# Study Questions on a Nanobody Against a Bacteroidota Thioesterase

## The surface and the starting point

The target is a thioesterase from a Bacteroidota bacterium, and the sequence shown may be one domain of a longer protein. The nanobody covers a patch where the edges of several strands meet a neighboring loop. The strands offer a mostly greasy face with positive charge beside it, while the loop is more polar and exposes some of its own backbone.

Target sequence: MRDAKRTSETQGHAGSRKDGNRREHEKGDIIVKEMLEADAFSRWLGIQVKEIGKGAAKLSCVIRKEMTNGFDVVHGGVLFSLADSALAFAAASTGRKALTLESSISFLKPVYAGAKLTIVTESVREGKRVGHYLVRIFLQNGDLAALFKGSVLYTSEPVLPPS

Starting nanobody sequence: QVQLQESGGGLVQAGGSLRLTCALSERISKDYTLGWFRQPPGKEREFVASLALLADLTHYTDSVKGRFTISRDNAENTLYLQMNSLKTEDTAVYYCAARRRPGGSDPELYDYWGQGTQVTVSS

Computed backbone of the complex, before any changes:
Amino acid sequence: MRDAKRTSETQGHAGSRKDGNRREHEKGDIIVKEMLEADAFSRWLGIQVKEIGKGAAKLSCVIRKEMTNGFDVVHGGVLFSLADSALAFAAASTGRKALTLESSISFLKPVYAGAKLTIVTESVREGKRVGHYLVRIFLQNGDLAALFKGSVLYTSEPVLPPS
Amino acid sequence: QVQLQESGGGLVQAGGSLRLTCALSERISKDYTLGWFRQPPGKEREFVASLALLADLTHYTDSVKGRFTISRDNAENTLYLQMNSLKTEDTAVYYCAARRRPGGSDPELYDYWGQGTQVTVSS
């Protein structure tokens, strides 16, 4: 029926009364889909996008045996990379090109092959030029495996080129 | 401070079902973890199930897996525990609990507790 999502609180007729949240969600989905299609590394990690919102991303990933270190625990770089992709997707979903300024990660619980992880972003502070995000990586039982904080510098350029 | 109140306990025959309800006094942010715990007669309080809101992840202790379901109604600000195929060993006082952080099955991590509701399963 209706193609793209719009919404809604007023609904229209010929007017452009689309729901700002739904339109924003749809743009973020397009942006992240294109980013993931062009990002062979994120696809090699096995990232699955579960939800995209304005300044928000939720991903999943299953840890493979080849991702573990000599102690049979996932390499910290894998967890860092998952969080880094989540940060990039969340920042880009705001519609603006962003450059990472700083990131750090704390490893809170060991993660082993076969673990299904859920990676969730939270925009903590969104300024005109700088955005601050937390990224949490959860084990299936709800325990927090890693906590990541990153900041980005927004450019004035849109992520999607104007048509 | 969030306040929790359980209801829906009672006497049920083995094999039966009950649905426990936990009313929360206020809306909570999605960084909360909600849980159900139980204290069997003469035993310490033990973990039953949890729901990590931010990640939308559920977790169950092995003895209830497949029989119990934790869920939430956001519109009514209510947590549920659907208990099916009840066994006499499920007899306990059941508590709902909340924590404004990720995790877990450890009751000492939970900050807010209800007063408990008795569930008695007869053979």
């Amino acid at each position: 029926m209706r193609d793209a999502k719009r919404t809604s609180e007023t609904q229209g007729h010929a007017g452009s009364r689309k729901d700002g949240n739904r339109r924003e969600h749809e743009k973020g989905d397009i942006i992240v889909k294109e980013m993931l299609e062009a990002d062979a590394f994120s696809r090699w990690l096995g990232i699955q996008v579960k939800e995209i919102g304005k300044g928000a991303a939720k991903l999943s990933c299953v840890i493979r045996k080849e991702m573990t270190n000599g102690f049979d625990v996932v390499h910290g770089g894998v967890l860092f990379s998952l969080a880094d992709s989540a940060l990039a997707f969340a920042a880009a979903s705001t519609g603006r090109k962003a450059l990472t300024l700083e990131s750090s990660i704390s490893f809170l619980k060991p993660v082993y092959a076969g673990a299904k992880l859920t990676i969730v972003t939270e925009s903590v502070r969104e300024g005109k030029r700088v955005g601050h995000y937390l990224v949490r990586i959860f084990l299936q039982n709800g325990d927090l495996a890693a906590l990541f904080k990153g900041s980005v510098l927004y450019t004035s350029e849109p992520v999607l080129p104007p048509s | 401070q969030v306040q929790l109140q359980e209801s829906g306990g009672g006497l049920v025959q083995a094999g039966g079902s009950l649905r426990l309800t936990c009313a929360l006094s206020e809306r909570i942010s999605k960084d909360y973890t909600l849980g159900w715990f139980r204290q069997p007669p003469g035993k310490e309080r033990e973990f039953v199930a949890s729901l990590a809101l931010l990640a939308d992840l559920t977790h169950y202790t092995d003895s209830v897996k497949g029989r119990f379901t934790i869920s939430r109604d956001n519109a009514e600000n209510t947590l549920y525990l659907q208990m099916n195929s009840l066994k006499t060993e499920d007899t306990a006082v059941y508590y709902c609990a909340a924590r404004r952080r990720p995790g877990g099955s450890d009751p000492e991590l939970y900050d807010y507790w209800g007063q408990g509701t008795q569930v008695t399963v007869s053979s």

Numbering is sequential along each chain and does not follow an antibody scheme. On the target, Val120, Arg136 and Phe138 lie in strands, and Gln140, Asn141, Gly142 and Leu144 lie in the loop. The starting nanobody reaches them with its second and third binding loops, CDR2 and CDR3. In CDR2, Leu54 covers Val120, Arg136 and Phe138, Ala55 sits against Phe138, Leu57 against Gln140, and His59 against Asn141. In CDR3, Pro102 rests on Phe138 and Leu144, while Gly103 pairs backbone to backbone with Gly142 through a hydrogen bond.

All structures here are computer models, and every outcome is a computed estimate of binding, not a laboratory measurement.

Each question below changes the working design, meaning the best version so far. Try to answer before reading on.

## Ala55Pro

Binder residue 55 is a small alanine in CDR2. What happens when it becomes proline, which is bulkier and more rigid?

Prediction: Ala55Pro underperforms the working design by a wide margin in silico, so alanine stays. In the working design, the alanine side chain packs against target Phe138. With proline there, the model settles on no reliable placement, and no replacement contact can be read. A likely reason is that the extra bulk does not fit where a small methyl group does.

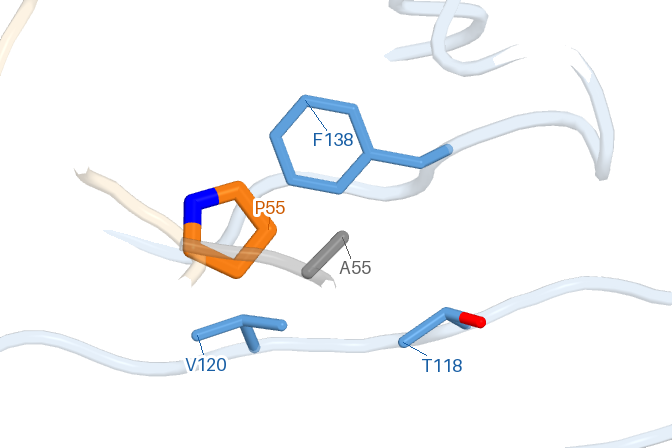
Close-up of Ala55Pro, with the old side chain in gray, the new one in orange and target residues Thr118, Val120 and Phe138 in blue. Here and below, any dashes link polar atoms that lie close in one sampled model; the text follows the consensus of the predictions, so the two can differ.

## Ser50Asp

Ser50 lies near the start of CDR2. Does it help to replace this small, neutral, polar residue with negatively charged aspartate?

Prediction: Ser50Asp is much less likely to bind, by the model, and the working design is unchanged. Ser50 makes only marginal contact with target Asn141, and the position of Asp50 is too uncertain to interpret. So slight a contact cannot account for so large a drop. The added charge may be costly here, but that is an inference.

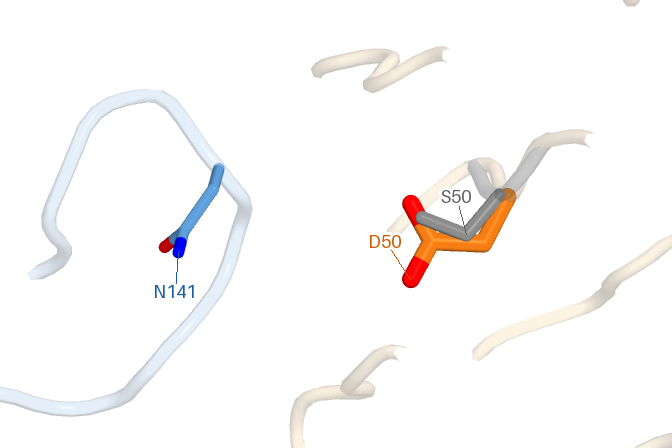
Close-up of Ser50Asp, laid onto the earlier design's pose, with target residue Asn141.

## Leu54Ala

Leu54 is a large, greasy residue in CDR2. What if it is trimmed to alanine?

Prediction: Leu54Ala ranks lower than the working design, a clear loss though not among the most severe, and leucine is kept. Leu54 spreads over three target residues, Val120, Arg136 and Phe138. Ala54 has no dependable modeled position. The probable cause is lost hydrophobic surface, since alanine is too short to cover the same area.

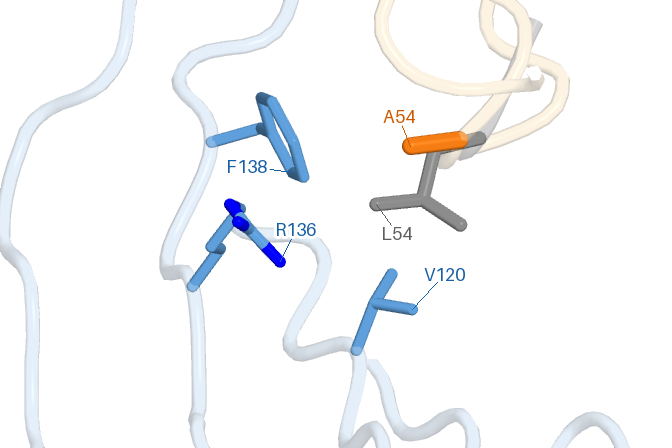
Close-up of Leu54Ala, with target residues Val120, Arg136 and Phe138.

## Arg101Tyr

Arg101 belongs to CDR3. Is the design better or worse when this long, positively charged side chain becomes an aromatic tyrosine?

Prediction: Arg101Tyr comes out ahead, by a clear margin, and becomes part of the working design. The contacts do not explain why. Neither the arginine nor the tyrosine holds a steady contact with the target, so the gain cannot be credited to a new interaction at this position.

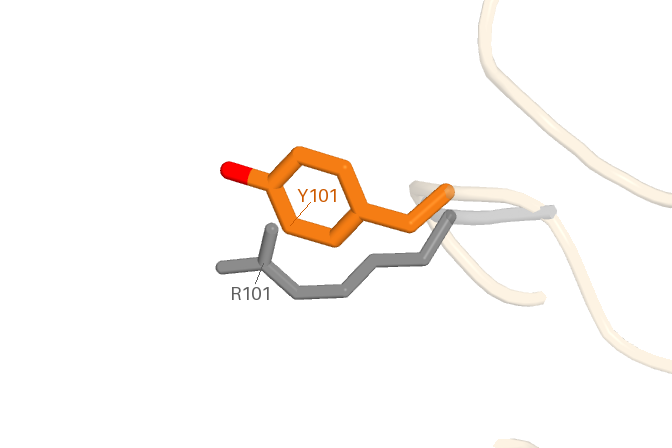
Close-up of Arg101Tyr, with the old binder laid onto the new pose and no target residue close enough to be drawn.

## Pro102Tyr

Next to the new Tyr101 sits Pro102. Should this compact residue give way to a second tyrosine, which is larger and can form hydrogen bonds?

Prediction: Pro102Tyr falls far behind the working design in the prediction, and proline remains. Pro102 packs against Phe138 and Leu144 of the target, whereas Tyr102 is not placed with any confidence. Perhaps the larger side chain is poorly accommodated by the loop as it now stands. The result applies to this version of CDR3, with Arg100 and Tyr101 as neighbors.

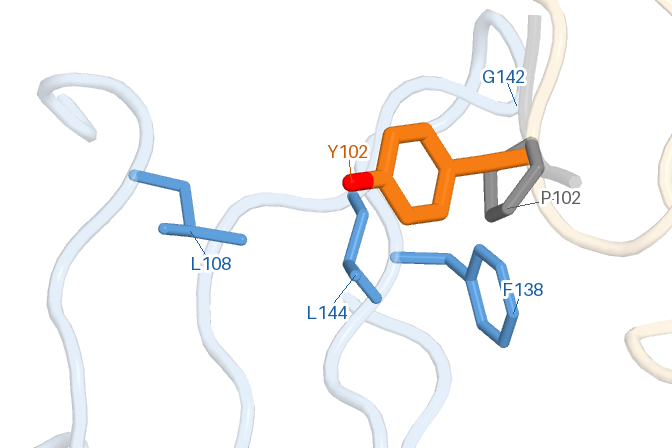
Close-up of Pro102Tyr, with target residues Leu108, Phe138, Gly142 and Leu144.

## Leu57Arg

Leu57 is another greasy CDR2 residue. Can a long, positively charged arginine take its place?

Prediction: Leu57Arg ranks far lower, and the working design keeps its leucine. In that design, Leu57 packs on target residues Thr118, Phe138 and Gln140. The model gives no trustworthy position for Arg57. A charged side chain is probably a poor substitute for leucine beside the aromatic Phe138, where greasy contact is favorable.

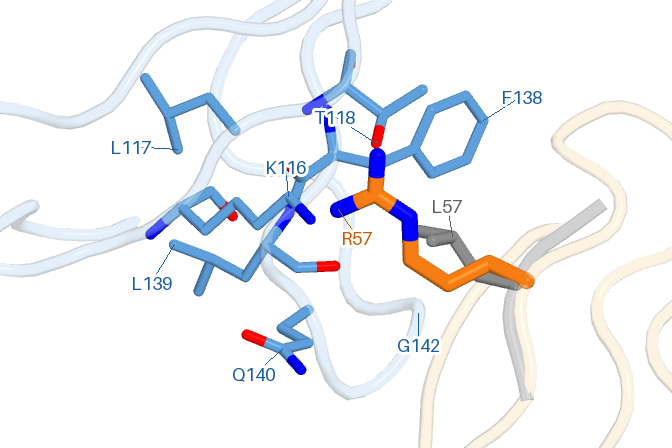
Close-up of Leu57Arg, laid onto the earlier design's pose, with target residues including Thr118, Phe138, Gln140 and Gly142.

## Leu51Thr

Leu51 sits early in CDR2. What follows from exchanging it for threonine, which is smaller and more polar?

Prediction: Leu51Thr is less likely to bind, by the model, and the change is not adopted. The drop is plain but not extreme. Leu51 has no steady contact with the target to lose, and the modeled interface around Thr51 is unreliable. Leucine may help hold the nanobody's own loop in shape, though the target contacts cannot confirm this.

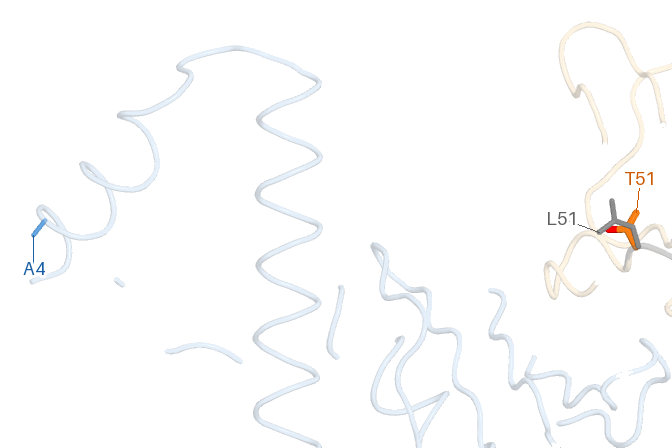
Close-up of Leu51Thr, with target residue Ala4.

## Ala55Phe

Position 55 returns, this time with a large aromatic residue. Does phenylalanine improve on alanine?

Prediction: Ala55Phe underperforms badly in silico, and alanine stays in the working design. Ala55 packs on target Phe138, and although two aromatic rings can stack well in principle, the model finds no convincing arrangement for Phe55. The simplest inference is again one of size: the space that suits a methyl group seems too tight for a ring.

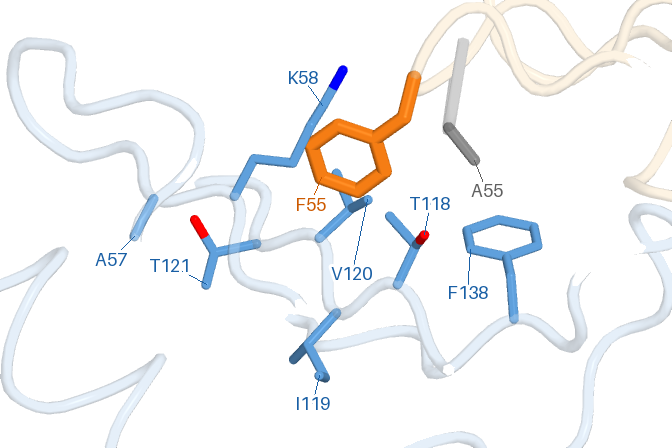
Close-up of Ala55Phe, laid onto the earlier design's pose, with target residues including Lys58, Thr118, Val120 and Phe138.

## Ala55Gly

If size matters at position 55, what about going smaller, to glycine, which has no side chain beyond a hydrogen?

Prediction: Ala55Gly also ranks far below the working design, which therefore keeps Ala55. The alanine's contact with Phe138 is made by a single methyl group, and glycine lacks it. No reliable contacts can be read for Gly55. Losing that small greasy contact may contribute, although the size of the drop suggests that more than one contact is disturbed.

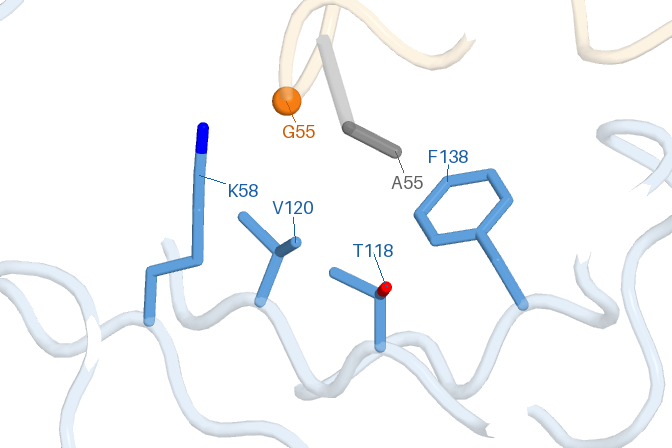
Close-up of Ala55Gly, laid onto the earlier design's pose, with target residues Lys58, Thr118, Val120 and Phe138.

## Thr58Pro

Thr58 comes between Leu57 and His59 in CDR2. How does the design respond to a rigid proline here?

Prediction: Thr58Pro ranks level with the working design, so threonine is retained. Thr58 only grazes target Gln140, and Pro58 does the same. With so little contact before or after, a neutral outcome is reasonable.

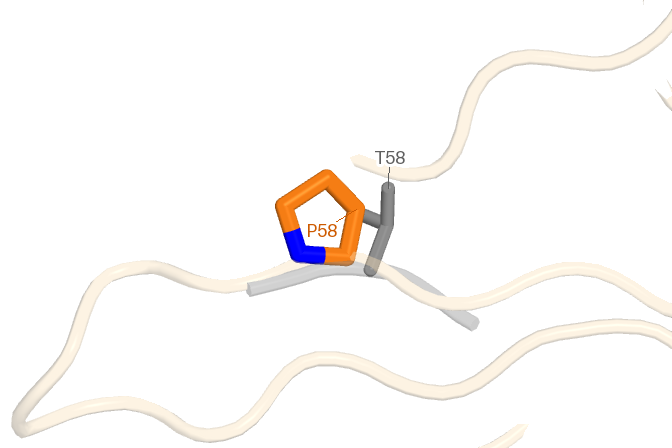
Close-up of Thr58Pro, with no target residue close enough to be drawn.

## Thr58Ser

At the same position, what does a gentler mutation do, from threonine to the slightly smaller serine?

Prediction: Thr58Ser neither outperforms nor underperforms the working design in silico, and it is not carried forward. Like threonine, serine has only a glancing contact with Gln140. The two side chains have similar polarity, and the methyl group that serine lacks appears to contribute little to the interface.

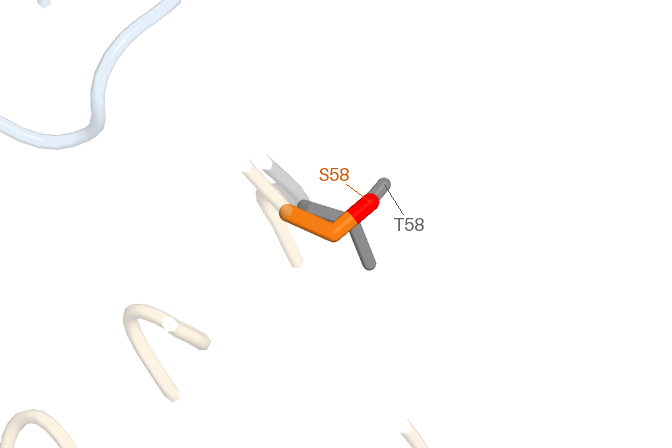
Close-up of Thr58Ser, with no target residue close enough to be drawn.

## Arg100Asp

Arg100 precedes Tyr101 in CDR3. What is the effect of reversing its charge, from positive arginine to negative aspartate?

Prediction: Arg100Asp outperforms the working design in silico by a clear margin, and the mutation is adopted. Neither Arg100 nor Asp100 has a steady contact with the target. The visible differences lie elsewhere on the binder: Asp31 now forms a salt bridge with target Arg136, and Leu57 packs on target Gly142. These contacts may help account for the gain, but how a mutation at position 100 would produce them is not evident.

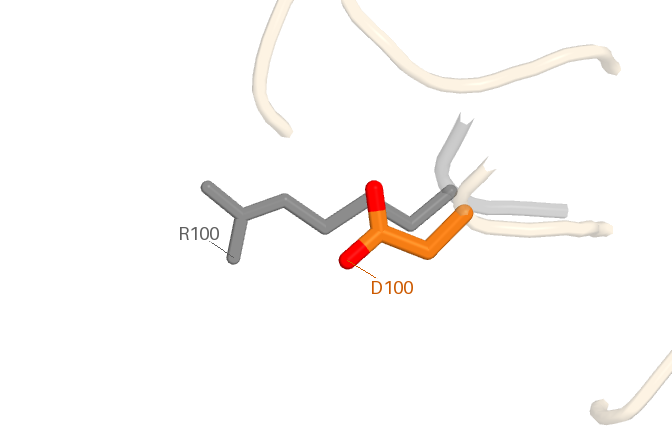
Close-up of Arg100Asp, with no target residue close enough to be drawn.

## Pro102Tyr, beside Asp100

The earlier proline-to-tyrosine mutation is now made again, and the only difference in the surrounding design is Asp100 in place of Arg100. Is the answer the same?

Prediction: this time Pro102Tyr comes out ahead, clearly, and enters the working design. Pro102 packs on Phe138 and Leu144. Tyr102 keeps both contacts, also packs on Arg136 and forms a hydrogen bond to it. There is a price, since the salt bridge from Asp31 to Arg136 and the packing of Leu57 on Phe138 both disappear. Tyrosine, being both aromatic and polar, plausibly suits this mixed patch. The opposite outcomes show that its value depends on residue 100.

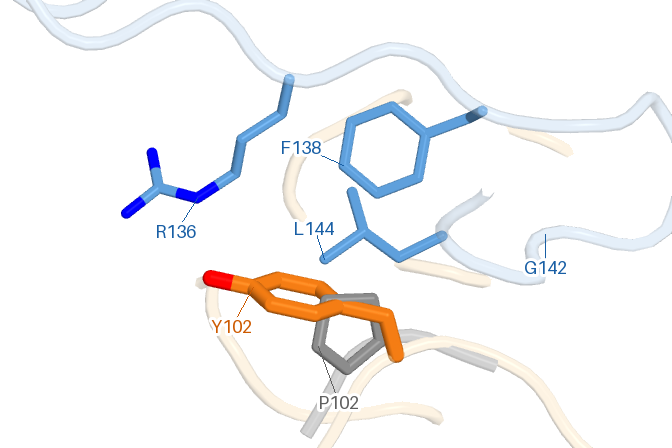
Close-up of Pro102Tyr beside Asp100, with target residues Arg136, Phe138, Gly142 and Leu144.

## Ala55Gly, beside Tyr102

With CDR3 altered, is the methyl group of Ala55 still needed, or can glycine now replace it?

Prediction: Ala55Gly is again much less likely to bind, by the model, and alanine stays. In the current working design, Ala55 packs on Phe138, and its backbone also forms a hydrogen bond to target Lys58. Neither contact can be confirmed for Gly55, whose placement is unreliable. The missing methyl group remains a plausible part of the reason.

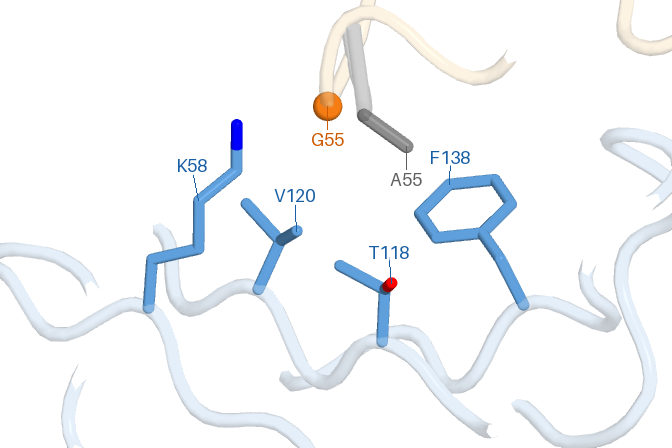
Close-up of Ala55Gly beside Tyr102, laid onto the earlier design's pose, with target residues Lys58, Thr118, Val120 and Phe138.

## Gly103Tyr

Gly103 follows Tyr102 in CDR3. Would another large aromatic residue strengthen the loop's hold?

Prediction: Gly103Tyr ranks far lower, and glycine is kept. Gly103 is joined to target Gly142 by a hydrogen bond between the two backbones. With Tyr103, no dependable interface is modeled, so that bond can no longer be counted on. The bulk of tyrosine probably interferes where the two chains come close together.

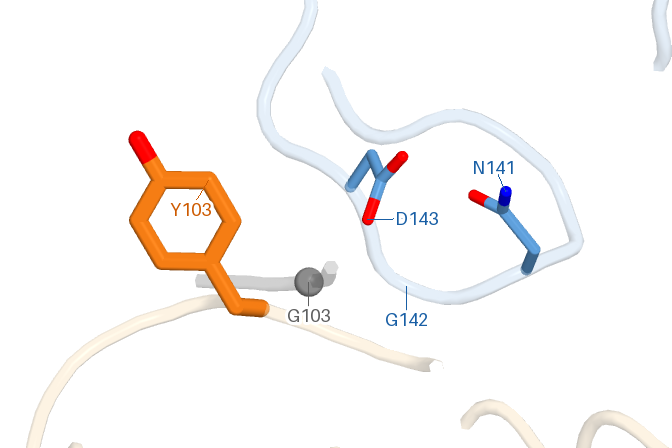
Close-up of Gly103Tyr, with target residues Asn141, Gly142 and Asp143.

## The final design

The best design overall carries Arg100Asp/Arg101Tyr/Pro102Tyr, and it ranks far higher than the starting nanobody in the prediction. Confidence in its modeled interface is moderate, and whether it binds in reality is unknown.

Final nanobody sequence: QVQLQESGGGLVQAGGSLRLTCALSERISKDYTLGWFRQPPGKEREFVASLALLADLTHYTDSVKGRFTISRDNAENTLYLQMNSLKTEDTAVYYCAARDYYGGSDPELYDYWGQGTQVTVSS

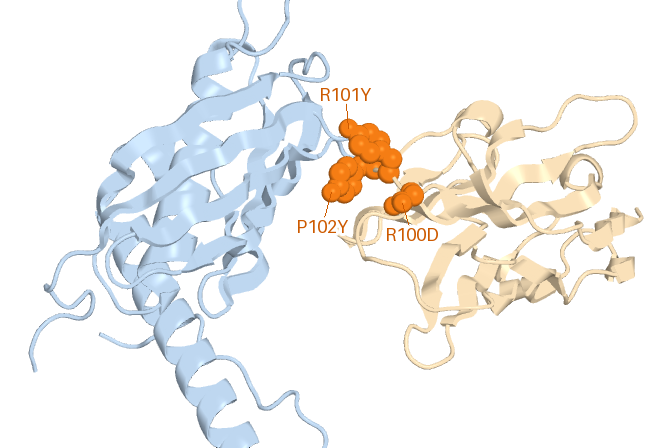
The whole final complex, with the target in pale blue, the binder in pale orange and the side chains that differ from the start as orange spheres.

## What this target wants from a binder

The predictions favor a greasy CDR2 set against the strands. Position 54 needs a side chain with leucine's reach to cover Val120, Arg136 and Phe138, as alanine falls short. Position 57 also favors leucine, which packs on Gln140 and Gly142 in the final model, and a positive charge there is best avoided. Position 55 is the strictest: proline, phenylalanine and glycine all rank far below alanine, so a single methyl group appears to be the right size.

In CDR3, position 102 favors tyrosine, which can pack on Arg136, Phe138 and Leu144 and hydrogen-bond to Arg136, but only with Asp100 nearby. Beside Arg100, proline is preferred. Position 103 favors glycine, which lets the backbone pair with Gly142. Next to it, the backbone of Gly104 forms a hydrogen bond to Asp143 in the final model, though no mutation tests that residue. Nor does any test His59, which packs on Asn141.

Some preferences have no clear basis in the contacts. Asp100 and Tyr101 each improve the prediction without steadily touching the target, while Asp50 and Thr51 lower it. Position 58 tolerates threonine, proline or serine equally well, so it offers freedom but no evident gain.

The broader lesson is to match greasy side chains to the strands, keep the binder small where the backbones meet, and retest a rejected mutation when its neighbors change.